Variants of a nanobody against a DUF1508 protein

The target is a DUF1508 domain-containing protein from Micromonosporaceae: MEQRKHWWNGKWGRAARKDVYLRVSGDQWYVEQRAGGAEGVSHFFEYSSEEDALNTVRMLLAAPGDWRELSVRPPSR

The starting nanobody, numbered sequentially along its chain: QLQLVESGGGLVQAGGSMRLSCAASRNIINYIVGWHRQAPGKQRELVAKIDDDGGAYADSVKGRFTISRDNTKNTVYLQMNSLKVEDTAVYYCAALSVTKGLDYWGQGTQVTVSS

In silico complex, binder last:
Amino acid sequence: MEQRKHWWNGKWGRAARKDVYLRVSGDQWYVEQRAGGAEGVSHFFEYSSEEDALNTVRMLLAAPGDWRELSVRPPSR
Amino acid sequence: QLQLVESGGGLVQAGGSMRLSCAASRNIINYIVGWHRQAPGKQRELVAKIDDDGGAYADSVKGRFTISRDNTKNTVYLQMNSLKVEDTAVYYCAALSVTKGLDYWGQGTQVTVSS
């Protein structure tokens, strides 16, 4: 599974931090919303197209916060 | 599953107002509900959304559009004021359940703003 994009709401701590990830594996697209950082809770959406996945991303990024795109690391390293 | 039906679209003169309704077939308290629009030849864009933290808006509609929710009627509204020709589009209601990882879409309602 390859991570294509990562967004962070610019907030810190378990109560406020939200992250959104866009990933792809073969023809399937995945959106993960993580609430609470590394020890937080994740929820997943699965789509057959990038366009449908991006519609969900846009709705999630409309939440409060100073959302910014973070660098995506290669699978190795 | 959850069904969404949009209504309230139609023809309106620039500067006018219109209210769209998105009626859900069941309780939507735990959903993020959004209004999207798509003009001919353009990508669908999020216009406004509402959840437990309140409403959020695209920059192009801030100050002109207001999203609200009536949980007793399972309905979300989009009040559109100071309409511009650029607001002409098919407007879609979508509901997102984060915990279920599911989204639901209405079939859309046409809004046409004439100058």

Every structure and every verdict on binding here comes from computation, not measurement.

The first variant gives the binder tryptophan in place of Leu96, lysine in place of Gly101 and leucine in place of Asp103, all in CDR3. Leu96 sits against target Phe45, Thr56, Met59 and Leu60, Gly101 grazes target Phe44 and Phe45, and Asp103 leans on target Tyr47. The combination seems to hurt predicted binding badly, leaving no reliable complex. The indole may be too large for the leucine's niche, though any of the three could be responsible.

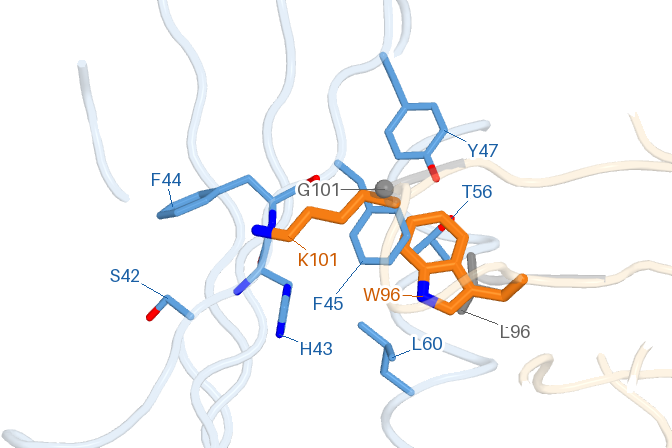
Tryptophan for Leu96 and lysine for Gly101 near target Phe44, Phe45 and Leu60, with old side chains gray, new ones orange and target residues blue. In every panel, a dashed line is a polar contact in that particular model; only those that persist from model to model count as bonds in the text.

Next come phenylalanine in place of Lys49 and tryptophan in place of Asp53, both in CDR2, with valine in place of Asp103. Lys49 rests on target Ala62, Asp53 brushes target Pro64, and Asp103 meets target Tyr47. Upon these changes, the complex is predicted to form far less readily. No dependable arrangement emerges to show which of these hydrophobic replacements does the damage.

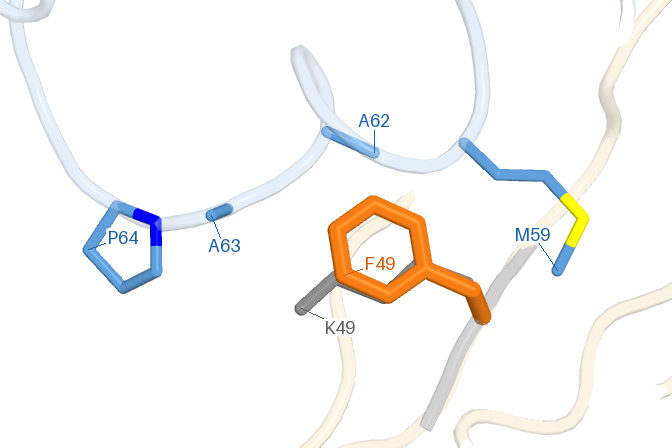
Phenylalanine for Lys49 near target Met59, Ala62 and Pro64.

Another variant has phenylalanine in place of Asp53, aspartate in place of Leu96 and serine in place of Asp103, altering the neighbors of target Pro64, the Phe45 patch and Tyr47, respectively. The binder's modelled hold loosens greatly, and its placement becomes uncertain. Burying a carboxylate among hydrophobic side chains is the likeliest cost, although that change is not isolated.

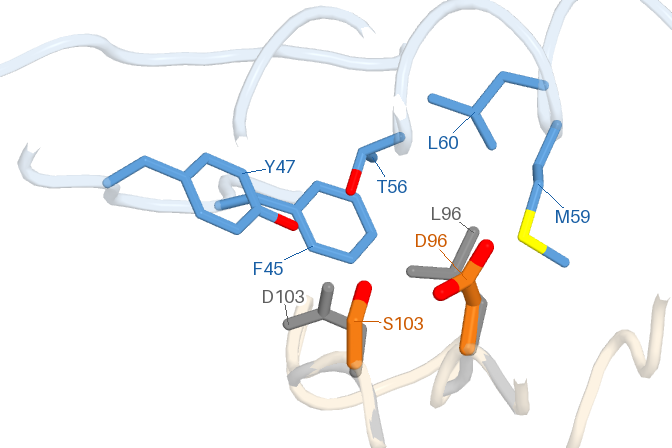
Aspartate for Leu96 and serine for Asp103 near target Phe45, Tyr47 and Met59.

Lysine in place of Ile32 changes a single CDR1 residue, which lies against Met59 on the target helix. There is reason to expect much weaker binding. No convincing complex remains, probably because a charged amine is a poor partner for methionine's nonpolar side chain.

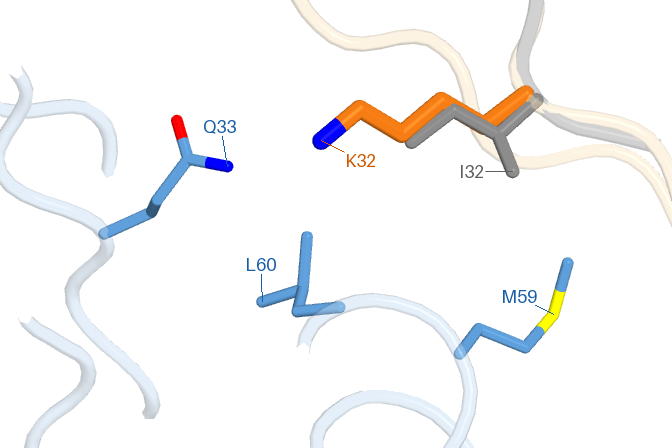
Lysine for Ile32 near target Gln33, Met59 and Leu60.

In CDR3, Ser97 only skims target Phe45. If the binder is given aspartate in place of Ser97, it is predicted to bind about as well, so the parent sequence stays. Asp97 keeps the same marginal contact, while binder Ile32 loses its packing against target Met59. Position 97 is presumably exposed enough to tolerate a charge.

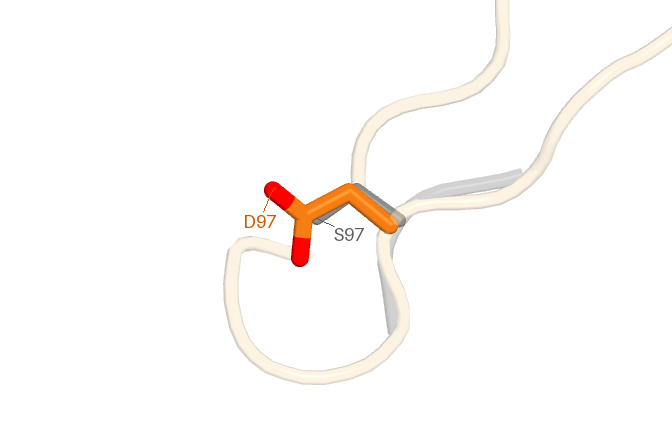
Aspartate for Ser97, with no target residue near enough to draw.

Methionine in place of Asp103 removes the acid beside target Tyr47. This seems to help predicted binding, and the variant becomes the parent sequence. Met103 lies along the target helix, against Asn55, Thr56 and Met59. A flexible, uncharged side chain can probably cover that surface without the cost of stripping water from a carboxylate.

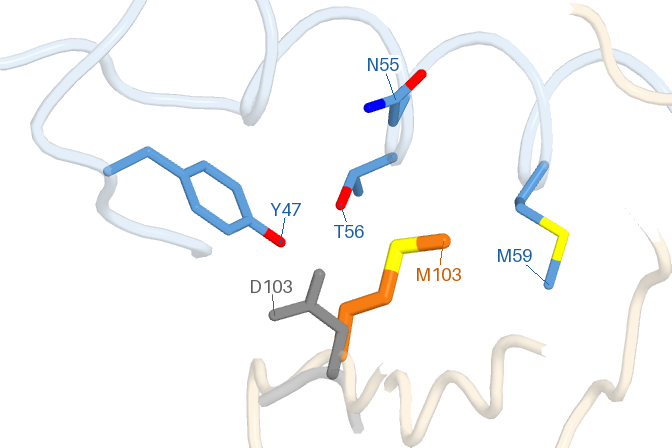
Methionine for Asp103 near target Tyr47, Asn55, Thr56 and Met59.

The next variant puts tyrosine in place of Gly101, at the edge of target Phe44 and Phe45, and histidine in place of Met103, on the target helix. Upon this pair of changes, the computed complex forms far less readily. With no trustworthy geometry, crowding at 101 and lost packing at 103 are both plausible.

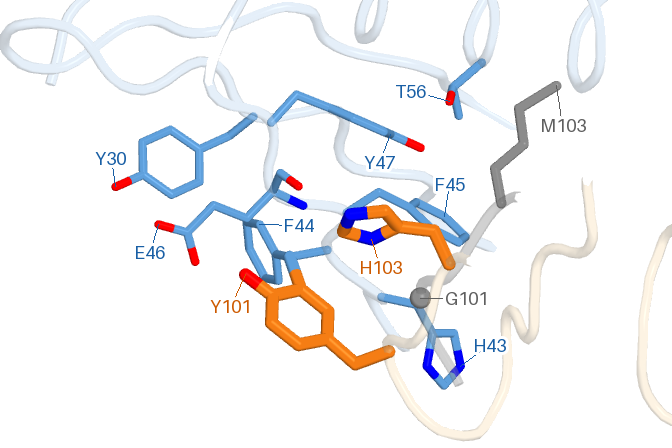
Histidine for Met103 and tyrosine for Gly101 near target Phe44, Phe45, Tyr47 and Thr56.

Tyrosine in place of Gly101 now comes alone, beside the same two target phenylalanines. With this change, the predicted hold loosens sharply, and the binder has no well-defined position. The tyrosine is thus enough to account for the previous result. Its ring may not fit beside the target strand, or CDR3 may need glycine's backbone freedom.

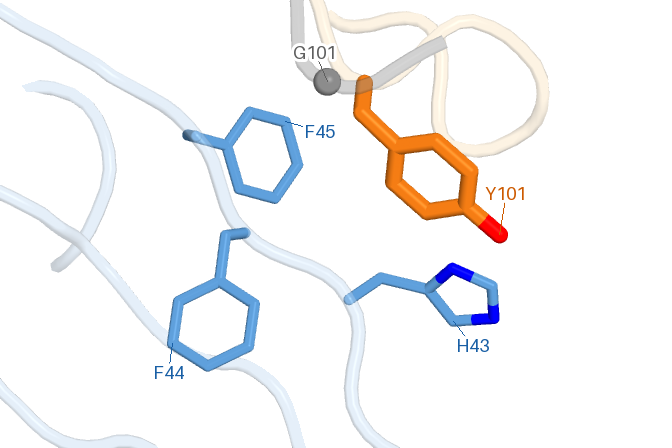
Tyrosine for Gly101 near target His43, Phe44 and Phe45.

Tryptophan in place of Leu102 is paired with threonine in place of Met103. Leu102, also in CDR3, makes only glancing contact with target Phe45, whereas Met103 covers part of the target helix. There is reason to expect far weaker binding, with no credible complex. Threonine may be too short to stand in for methionine, or tryptophan may disturb the loop.

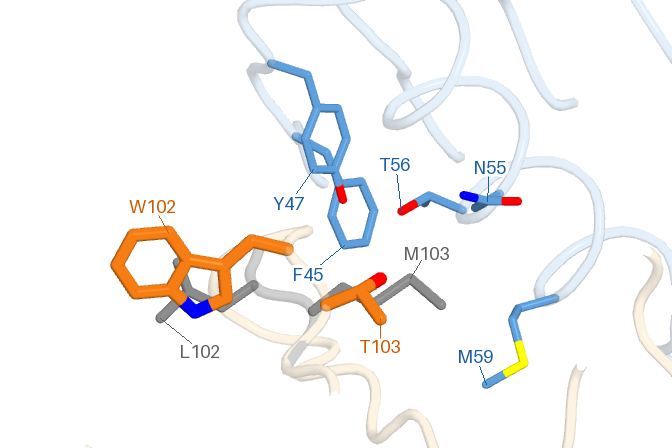
Threonine for Met103 and tryptophan for Leu102 near target Phe45, Asn55 and Met59.

Leucine in place of Val98 lengthens a CDR3 side chain that contacts target His43 and Phe45. Given this change, the binder is expected to bind about as well as before, and the parent sequence stays. Leu98 has the same two partners, so the extra carbon apparently adds little in this arrangement.

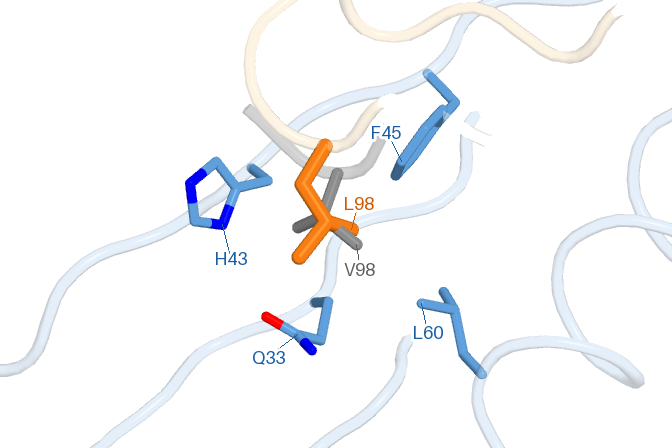
Leucine for Val98 near target Gln33, His43, Phe45 and Leu60.

Consider tryptophan in place of Lys49, isoleucine in place of Leu102 and tyrosine in place of Met103, where the old residues meet the target's Ala62, Phe45 (lightly) and helix, respectively. The three together seem to hurt predicted binding greatly. The complex is too uncertain to say why, though two large rings could crowd the interface.

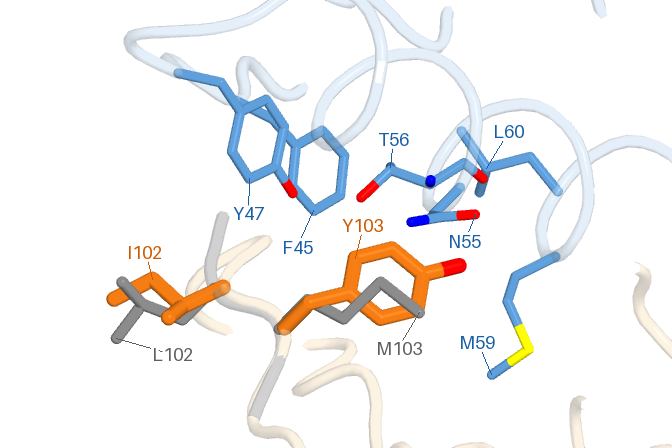
Tyrosine for Met103 and isoleucine for Leu102 near target Phe45, Tyr47 and Met59.

Threonine in place of Gly55 comes with isoleucine in place of Val98. Gly55, in CDR2, has no consistent target partner, and Val98 lies on target His43 and Phe45. Upon these changes, the complex is predicted to form more readily, and both enter the parent sequence. Thr55 still makes no lasting contact, while Ile98 keeps target His43 and trades Phe45 for Gln33 and Leu60. Bridging the target's strands and helix may explain the gain, though an indirect effect of Thr55 is possible.

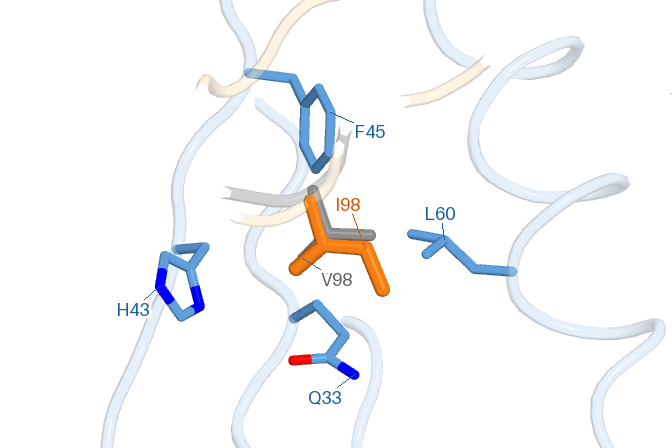
Isoleucine for Val98 near target Gln33, His43, Phe45 and Leu60.

Next are leucine in place of Gly34, proline in place of Ser97 and phenylalanine in place of Leu102. Gly34, in CDR1, just reaches target Met59, and the other two skim target Phe45. With these, the modelled hold loosens drastically, and no clear binding mode survives. Leucine may take space that target Met59 needs, or proline may distort CDR3.

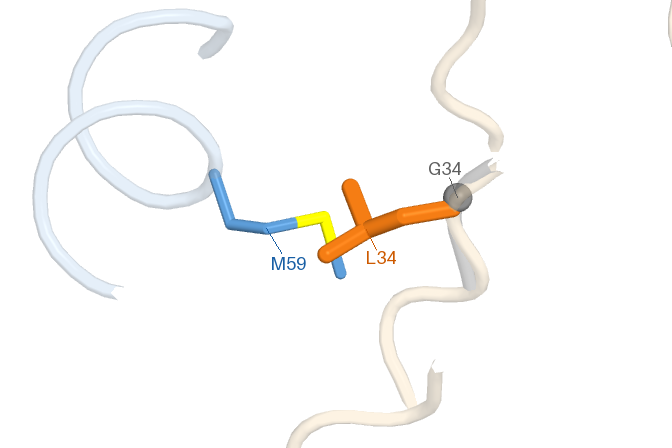
Leucine for Gly34 near target Met59.

Lysine in place of Gly34 and histidine in place of Thr99 alter light contacts with target Met59 and His43, respectively. There is reason to expect much weaker binding, and the new contacts cannot be assigned. Both variants that enlarge Gly34 fare poorly, which suggests a tight space, although neither tests it alone.

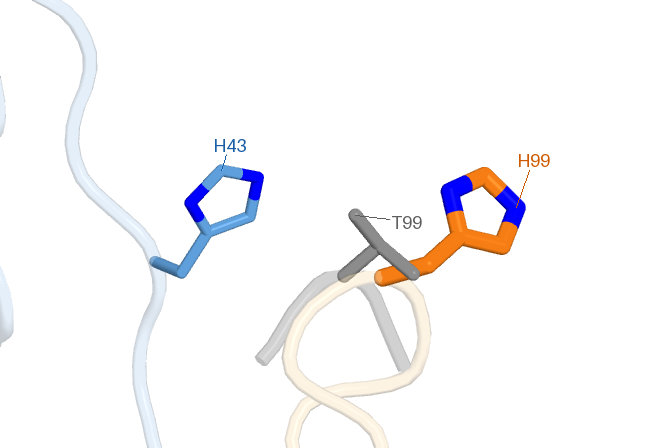
Histidine for Thr99 near target His43.

Another variant has methionine in place of Val33, lysine in place of Ala56 and arginine in place of Thr99, one in each CDR. The old residues graze target Met59, Ala62 and His43, respectively. Given all three, the binder is predicted to bind better, and they join the parent sequence. Lys56 now rests against target Ala62, while Met33 and Arg99 remain peripheral. Lysine's long aliphatic stem may supply useful packing at that end of the target helix, but the credit cannot be divided.

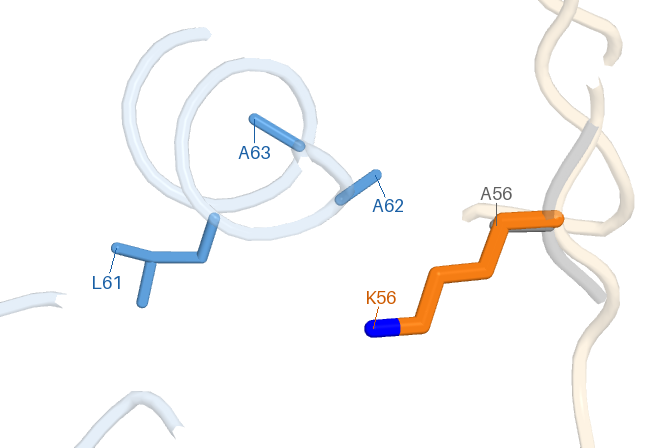
Lysine for Ala56 near target Leu61, Ala62 and Ala63.

Glutamate in place of Arg99 reverses the charge near target His43, and aspartate in place of Met103 replaces the side chain on target Asn55, Thr56 and Met59. Together they seem to hurt predicted binding severely, leaving no reliable complex. Losing the methionine probably contributes, but the starting binder forms a modelled complex with Asp103, so the glutamate may matter too.

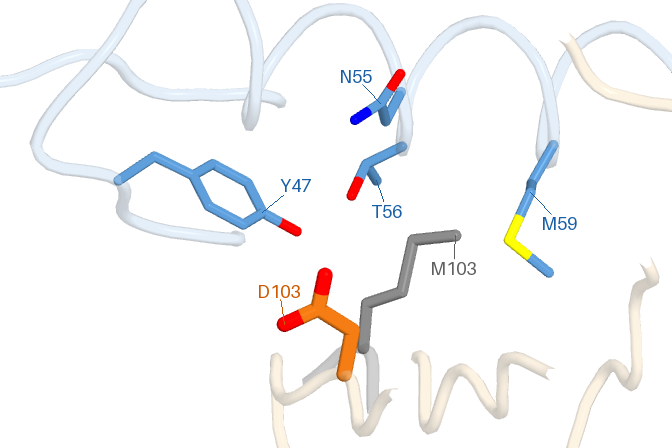
Aspartate for Met103 near target Tyr47, Asn55, Thr56 and Met59.

The best design carries Met33, Thr55, Lys56, Ile98, Arg99 and Met103, and is predicted to bind far better than the start, through a confidently modelled interface: QLQLVESGGGLVQAGGSMRLSCAASRNIINYIMGWHRQAPGKQRELVAKIDDDGTKYADSVKGRFTISRDNTKNTVYLQMNSLKVEDTAVYYCAALSIRKGLMYWGQGTQVTVSS

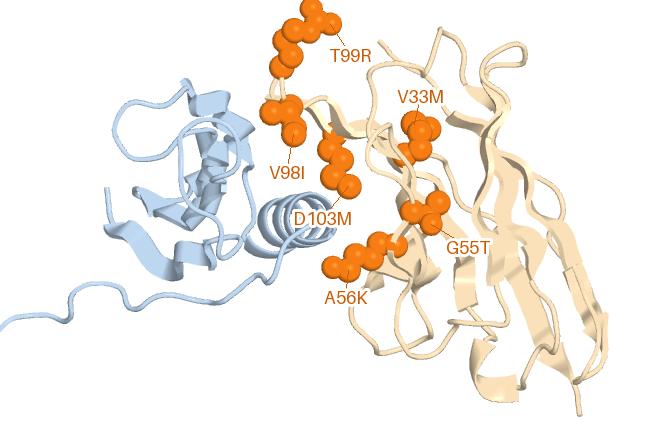
The final complex, with the target pale blue, the binder pale orange and side chains that differ from the start as orange spheres.

The predictions favor a binder that covers the target helix around Met59, and the neighboring strands, with medium-sized hydrophobic side chains. CDR3 supplies most of them: Leu96 on target Phe45, Met59 and Leu60, Ile98 on target Gln33, His43 and Leu60, and Met103 on target Asn55, Thr56 and Met59. Binder Ile32 and framework Leu46 also flank target Met59, and framework Trp105 meets target Asn55. At the target's Ala62 and Pro64, charged residues serve, namely binder Lys49, Lys56 and Asp53.

The clearest things to avoid are lysine at binder position 32, tyrosine at 101 and a return to aspartate at 103. Less certainly, since the evidence comes from combined changes, the predictions also favor keeping Gly34 small, sparing Leu96 a charge or a large ring, and leaving aromatics out of positions 49, 53 and 102.